Mutating a nanobody against an HPr domain-containing protein from Cellvibrionales

Target sequence, which may be one domain of the protein: MIKREVIIENKLGLHARAATKLARLASRYNSRAQVYKDDKSADVKSIISLLILEARCGTSLTFEFTGNDEEIVAMEVQRLVADKFGEDS

Starting nanobody (VHH): QVQLQESGGGLVQPGGSLRLSCAASGFTSNAIALSWVRQAPGEGREWVSDIGWNDGVTFYADSVKGRFTIARDNVKNTLYLLMDSLKSDDTAVYYCARVDEDEDDPDVEHVHWGQGTQVTVSS

This is the structural model for those sequences.
Amino acid sequence: MIKREVIIENKLGLHARAATKLARLASRYNSRAQVYKDDKSADVKSIISLLILEARCGTSLTFEFTGNDEEIVAMEVQRLVADKFGEDS
Amino acid sequence: QVQLQESGGGLVQPGGSLRLSCAASGFTSNAIALSWVRQAPGEGREWVSDIGWNDGVTFYADSVKGRFTIARDNVKNTLYLLMDSLKSDDTAVYYCARVDEDEDDPDVEHVHWGQGTQVTVSS
Repeated sequence: MIKREVIIENKLGLHARAATKLARLASRYNSRAQVYKDDKSADVKSIISLLILEARCGTSLTFEFTGNDEEIVAMEVQRLVADKFGEDS
Repeated sequence: QVQLQESGGGLVQPGGSLRLSCAASGFTSNAIALSWVRQAPGEGREWVSDIGWNDGVTFYADSVKGRFTIARDNVKNTLYLLMDSLKSDDTAVYYCARVDEDEDDPDVEHVHWGQGTQVTVSS
């Protein structure tokens, strides 16, 4: 099990397009993927679960990955968030 | 006015099957994703399955993989959940959900929920 903390840096936050990219990335891997915002949690592989978090720019999220590919999916998720989900701002 | 209406729930024995339907009406924009979510008594909402609107790619929670199938019929504007090999742990109210883009601002999204349909798995 790997835990990774990230801060949402894109201005629109974890809106539908960002959530879609995140869910699709996580779905390429076998590991379970869960994300936490305060008391709320979401399955990273579910677009609607991610949207319900309402994670805006500046929000701190904690990801947990468990599985045989947990290291690579954790690294890829961290990179996607740091790249602002491919958004210019 | 937009609406999502679930149907097809009911009482079924363990090992049985059900097909849930979710009829959509009044929507003028394309969805981003369609979902099934369930809630058992005294518990929080549990995601069951998603289907992407544009790519049709399906995703399932581990608890239902191999037993449930999400599908949609764009002609009828209906989302389905085919449930096989039902267990007592599947007892819940099942909701469909739809994520749309805002008509005027593609950076804004809206989540719409149905009223739910009860599924009870009991011997």

The site is mostly helical. The target presents a hydrophobic patch (Ile47, Ile48, Leu51, Ile52), an adjoining loop with Lys45 and Ser46, and a basic stretch with Arg17, Lys21 and Arg24. Numbering is sequential along each chain and follows no antibody scheme.

The starting nanobody meets target Ile48 with Ser35, Val99, Val111 and Trp113. Its Trp47 and Asp50 hydrogen-bond to target Ser46, while its Asp55 and Asp107 form salt bridges with target Arg24 and Arg17, respectively. All structures and effects here are a model's predictions, plausible but untested by experiment. Each step mutates the baseline, meaning the best design so far.

1. Asp50Gln + Glu109Asn is predicted to impair binding. In the baseline, CDR2 Asp50 hydrogen-bonds to target Ser46 and the Ile47 backbone, while CDR3 Glu109 lies against target His15, Ala16 and Leu51 and bonds to the Ala16 backbone. Neutral amides may be poorer acceptors than these carboxylates, but the variant cannot be placed reliably enough to check.

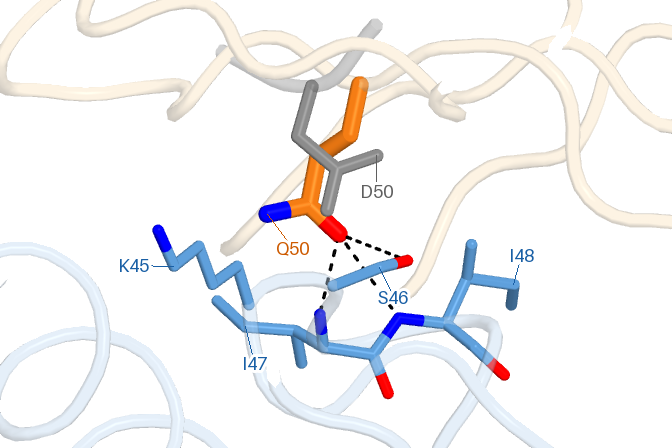
Asp50Gln near target Ser46 and Ile47, with the old side chain gray, the new one orange and target residues blue. Each close-up shows one of several predicted models, with close polar atoms joined by dashes; the description keeps to bonds found in a majority of the models.

2. Asp55Tyr + Val99Ile leaves predicted binding about the same, and the baseline stays. In CDR2, Tyr55 gives up the salt bridge to target Arg24 and finds no lasting partner. In CDR3, Ile99 touches target Ile48 and Leu51 just as valine does. The bridge may be dispensable, or a new contact between binder Phe59 and target Lys45 may offset its loss.

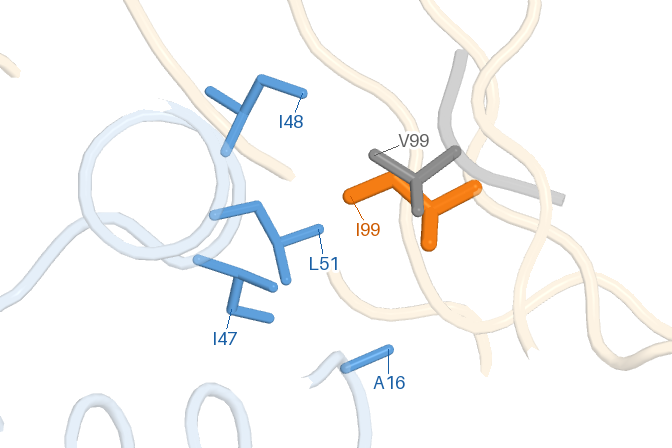
Val99Ile beside target Ile47, Ile48 and Leu51.

3. With Asp50Ile + Asp55Gln, binding is predicted to be severely impaired. No dependable complex emerges, but isoleucine cannot make the side-chain hydrogen bonds to target Ser46 and Ile47, and glutamine cannot form a salt bridge with target Arg24. Since step 2 tolerates losing that bridge, position 50 is the likelier cause.

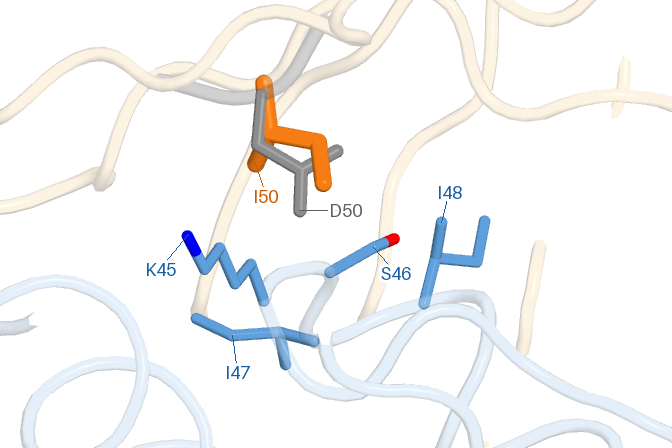
Asp50Ile laid onto the baseline pose, near target Ser46 and Ile47.

4. Asp50Tyr + Asp55Trp is predicted to impair binding greatly. The same acids now become large aromatics, and the binding geometry is uncertain. A ring at binder position 50 probably fits poorly where a short carboxylate approaches the target backbone.

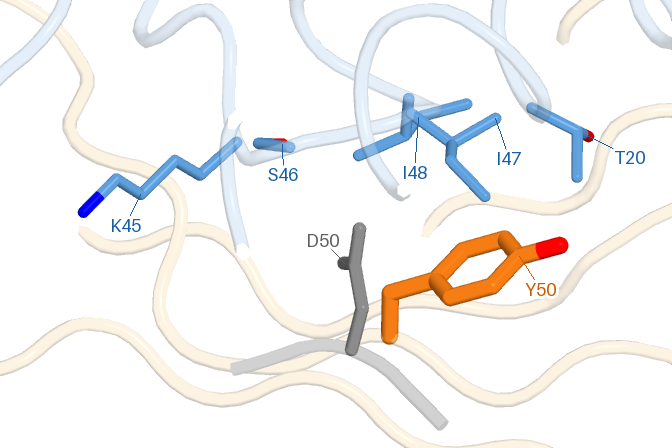
Asp50Tyr with target Thr20, Ser46 and Ile47.

5. The prediction for Trp53Arg + Asp107Gly is impaired binding. Trp53 in CDR2 has no regular partner, whereas CDR3 Asp107 touches target Leu12 and pairs with Arg17. Glycine removes that charge and may loosen the loop, while the added arginine may be unwelcome near a basic surface. Without a trustworthy pose, both ideas remain inferences.

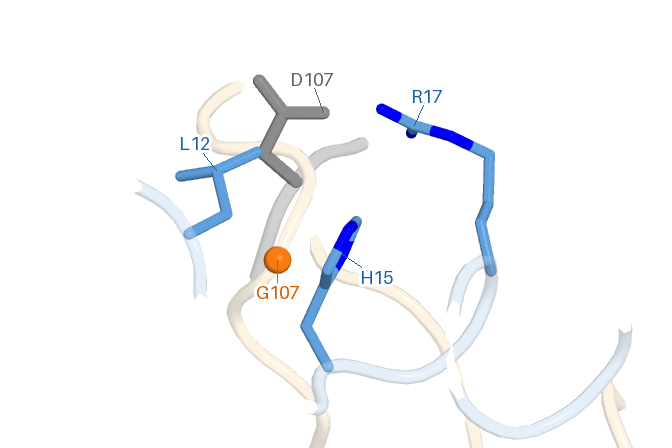
Asp107Gly overlaid on the baseline pose, with target Leu12, His15 and Arg17.

6. Asp50Asn + Glu109Asp is predicted to impair binding. Both mutations are conservative: the first keeps the shape and drops the charge, while the second keeps the charge and shortens the reach. The original hydrogen bonds to target Ser46, Ile47 and Ala16 may depend on those details, though the variant's own contacts are unresolved.

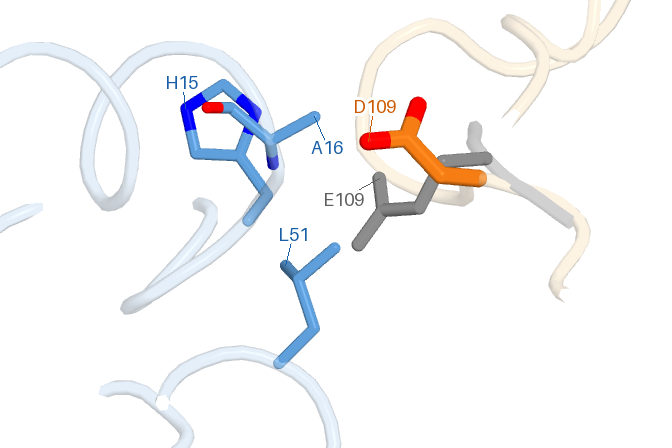
Glu109Asp set on the baseline pose, near target His15, Ala16 and Leu51.

7. For Asp50Arg + Val99Ile, the model predicts strongly impaired binding and gives no clear placement. Val99Ile is tolerated in step 2, so suspicion falls on Arg50, which puts a long, positive hydrogen-bond donor where target Ser46 and the Ile47 backbone seem to prefer a compact acceptor.

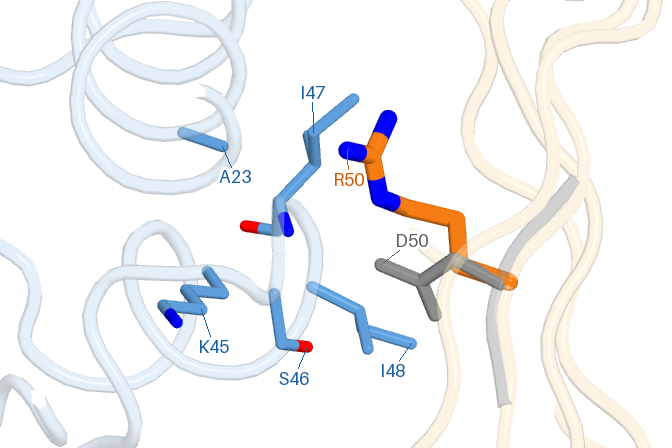
Asp50Arg superimposed on the baseline pose, near target Lys45, Ser46 and Ile47.

8. Ser35Tyr + Asp107Asn is expected to impair binding badly. The small CDR1 Ser35 sits against target Ile48, where tyrosine may lack room, and Asn107 lacks the charge that pairs with target Arg17. The model cannot settle on a complex, and either mutation could be responsible.

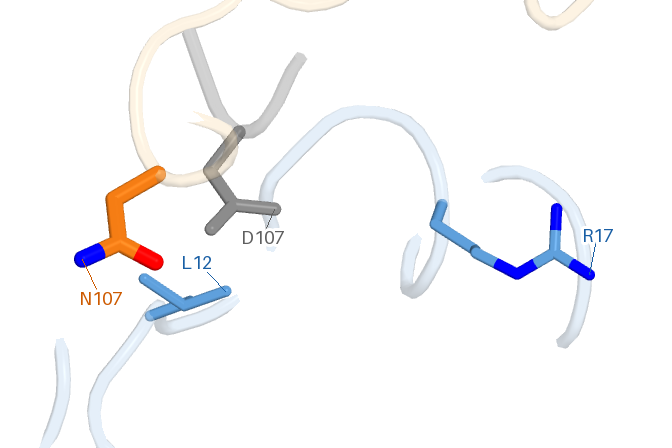
Asp107Asn with target Leu12 and Arg17.

9. Ile32Val + Gly52Lys is predicted to improve binding greatly, and becomes the baseline. In CDR1, Ile32 rests on target Ala16, whereas Val32 only grazes target Arg24 and Ile47. In CDR2, Lys52 donates a hydrogen bond to the target Lys45 backbone, where glycine has no stable contact. The whole nanobody shifts, so its framework Arg45 meets target Ile52 and Glu54, and its Trp47 reaches target Ser49. In exchange, binder Asp50, Asp55 and Phe59 lose their links to target Ile47, Arg24 and Ser27, respectively. The gain plausibly comes from this new seating, and neither mutation can be credited alone.

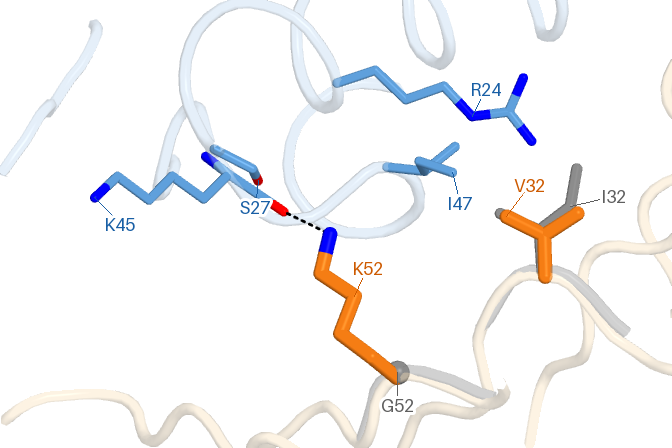
Ile32Val + Gly52Lys near target Arg24, Ser27, Lys45 and Ile47, with the old binder laid onto the new pose.

10. Ala97Lys + Glu109Asp sharply impairs predicted binding. In the new baseline, CDR3 Ala97 touches target Ile48, and binder Glu109 lies along target Arg17 and Thr20, forming a salt bridge with the arginine. The variant has no reliable pose, but burying a lysine against the hydrophobic patch is probably costly, and the shorter acid may add to the damage.

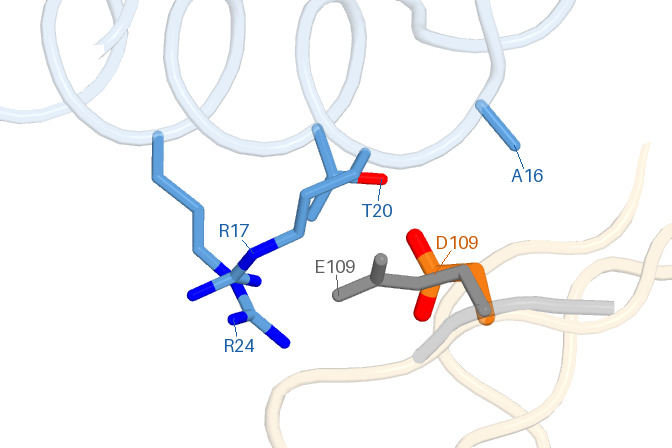
Glu109Asp laid onto the baseline pose, with target Arg17, Thr20 and Arg24.

11. Asp107Glu + Val111Gly is predicted to impair binding heavily. Binder Asp107 holds target Arg17 through a salt bridge and a backbone hydrogen bond, and CDR3 Val111 covers target Leu51. Neither replacement keeps a lasting contact, so preserving the charge is not enough in this pair. The losses extend to the framework, including the salt bridge from binder Asp62 to target Arg32.

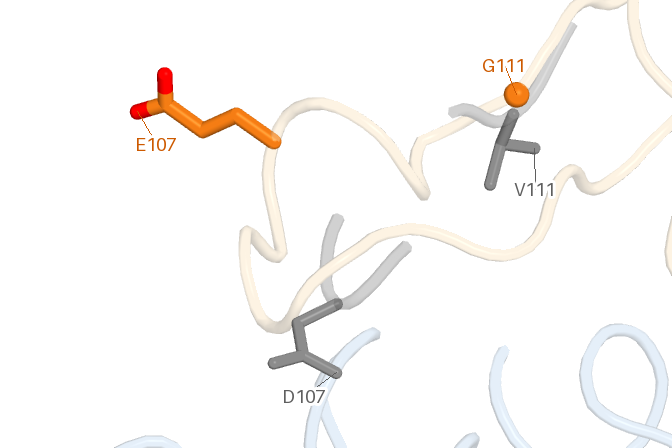
Asp107Glu + Val111Gly with the old binder laid onto the new pose and no target residue near enough to draw.

12. Val57Ser + Glu109Ala makes no clear difference to predicted binding and is not kept. Neither residue at CDR2 position 57 engages the target. Ala109 loses the bridge to target Arg17 and merely brushes Ala16 and Thr20. Among other rearrangements in CDR3, Asp105 picks up that arginine, which suggests that this acidic loop can compensate for a missing Glu109.

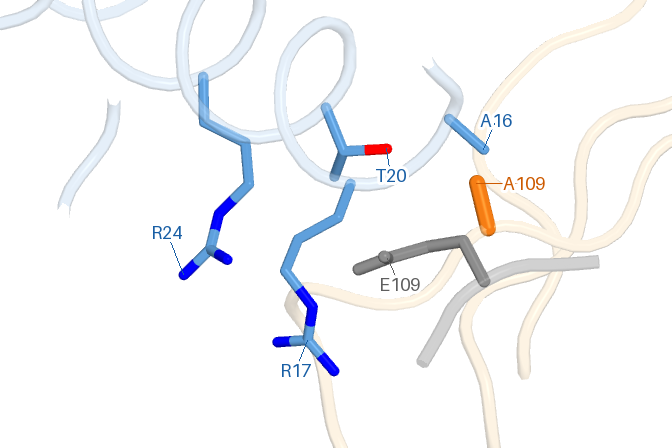
Glu109Ala beside target Ala16, Arg17 and Thr20.

13. Trp53Gly + Glu109Tyr is predicted to improve binding, and both mutations carry forward. Tyr109 gives up the salt bridge but spreads across target Ala16, Arg17 and Thr20 and hydrogen-bonds to Arg24. A ring tipped with a hydroxyl seems well suited to this partly polar helix face. Position 53 has no persistent contact before or after, although an indirect contribution is possible. Binder Lys52 and Asp107 lose their backbone hydrogen bonds with target Lys45 and Arg17.

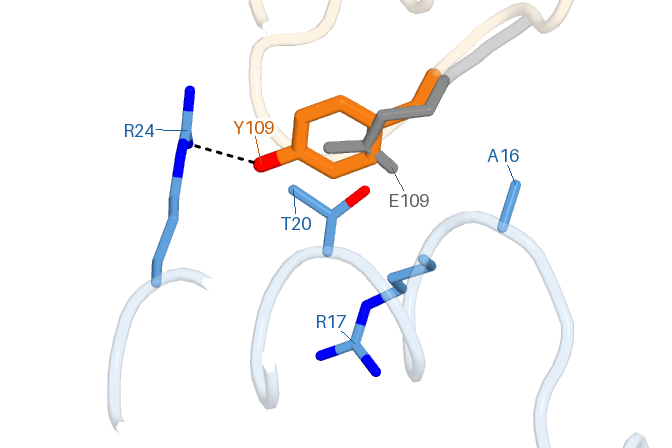
Glu109Tyr with target Ala16, Arg17, Thr20 and Arg24.

14. With Tyr109Trp + Val111Ile, the model predicts greatly impaired binding. Trp109 lies against target Thr20, Arg24 and Ile47 without tyrosine's hydrogen bond, and position 111 moves from target Leu51 to Ile48. The pose shifts, separating binder Lys52, Asp62 and Ala97 from target Ser27, Arg32 and Ile48. Extra bulk at either position may be pushing the nanobody out of place.

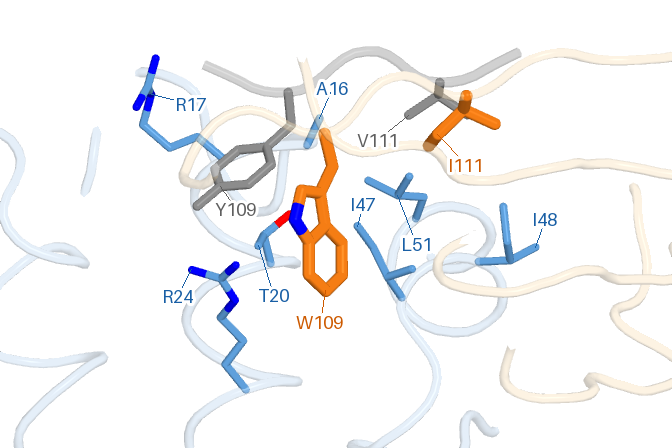
Tyr109Trp + Val111Ile among target Thr20, Arg24, Ile47, Ile48 and Leu51.

15. Ala97Tyr + Asp107Lys is predicted to impair binding severely. Baseline Asp107 pairs with target Arg17 and Lys21, whereas Lys107 puts a positive charge beside that arginine, probably causing repulsion. Tyr97 reaches target Ile52 as well as Ile48 but may crowd its neighbors: binder Val99 and Trp113 lose hydrophobic contacts, and Trp47 loses its hydrogen bond to target Ser46.

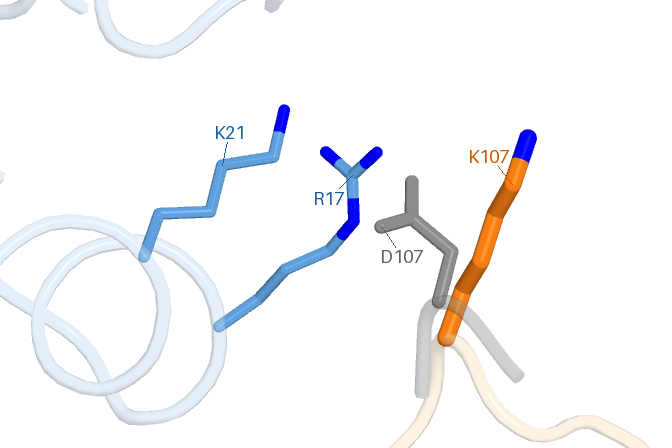
Asp107Lys with target Arg17 and Lys21.

16. Asp107Asn + Tyr109Val impairs modelled binding. Asn107 touches target Lys21 but forms no salt bridges, while Val109 keeps target Ala16 and Thr20 and loses Arg17 and Arg24. Binder Asp105 again takes up target Arg17, but this apparently cannot cover the combined losses.

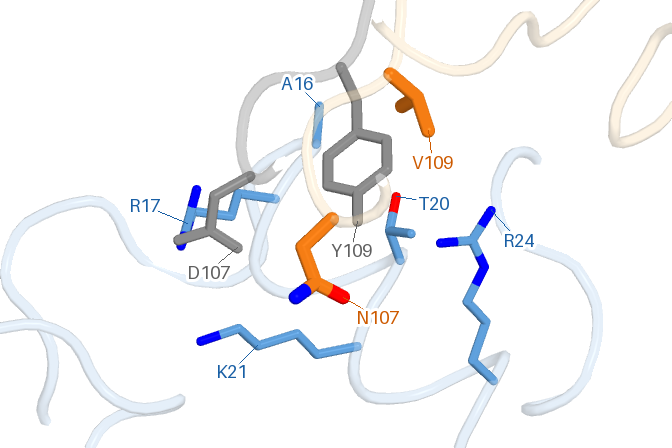
Asp107Asn + Tyr109Val along target Ala16, Arg17, Thr20, Lys21 and Arg24.

17. After Lys52Arg + Asn54Arg, predicted binding is essentially unchanged, so the baseline stands. Arg52 preserves lysine's hydrogen bond to target Ser27, suggesting that either long donor can serve. Binder Asn54 has no regular partner, and Arg54 only skims the same serine.

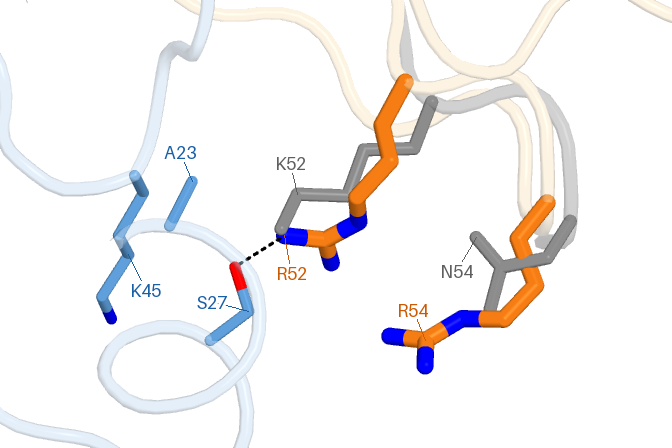
Lys52Arg + Asn54Arg near target Ala23, Ser27 and Lys45.

18. Val32Ile + Lys52Ile is predicted to impair binding greatly. Binder Ile52 trades the hydrogen bond to target Ser27 for contact with Thr20 and Ile47. The pose shifts and starting contacts return, with binder Ile32 on target Ala16 and binder Asp55 paired with target Arg24. Meanwhile, framework Val37 and Arg45 leave target Ile52. This looks like a reversal of step 9, again without separating the two positions.

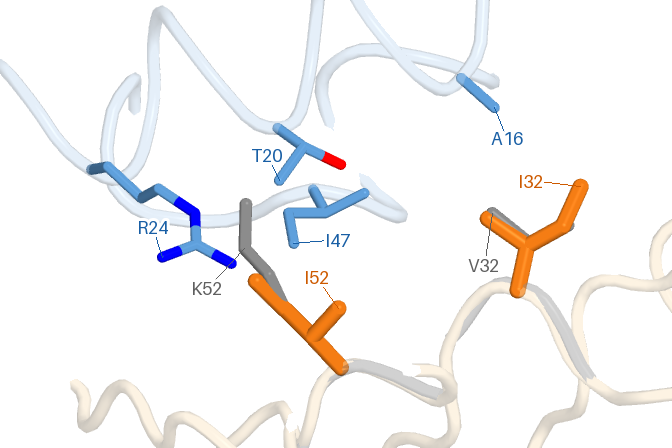
Val32Ile + Lys52Ile near target Ala16, Thr20, Arg24 and Ile47, with the old binder laid onto the new pose.

The best design comes from step 13 and carries Ile32Val + Gly52Lys + Trp53Gly + Glu109Tyr. It is predicted to bind far better than the start, with a confidently modelled interface.

Final sequence: QVQLQESGGGLVQPGGSLRLSCAASGFTSNAVALSWVRQAPGEGREWVSDIKGNDGVTFYADSVKGRFTIARDNVKNTLYLLMDSLKSDDTAVYYCARVDEDEDDPDVYHVHWGQGTQVTVSS

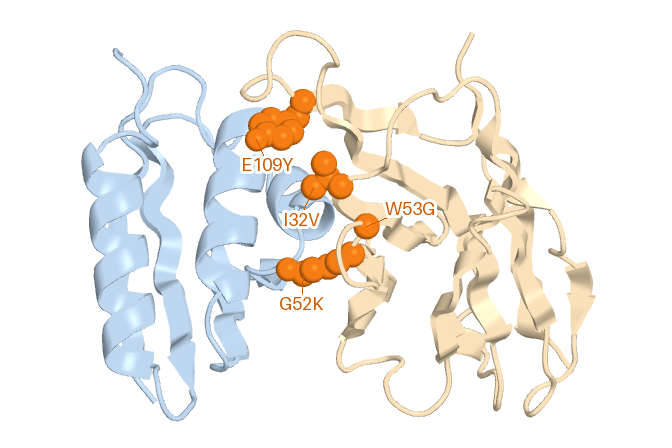
The final complex, with the target pale blue, the binder pale orange and side chains that differ from the start as orange spheres.

Because every step pairs two mutations, preferences at single positions are inferences. Over the target's hydrophobic patch, the predictions favor compact binder residues (Ser35, Ala97, Val99, Val111), supported by framework Val37, Arg45 and Trp113. At target Ser46, they favor hydrogen bonds from binder Trp47 and Asp50. Along the basic helix, they favor binder Asp107 facing target Arg17 and Lys21, with binder Glu101 and Tyr109 engaging target Arg24. The preferred pose also goes with valine at binder position 32 and lysine or arginine at 52, and it pairs binder Asp62 with target Arg32.

On the binder, the predictions argue against replacing Asp50 or Asp107, putting large side chains at 35 or 97, swapping Val111 for glycine, enlarging 109 and 111 together, or placing isoleucine at both 32 and 52. Positions 54, 55 and 57 appear more forgiving.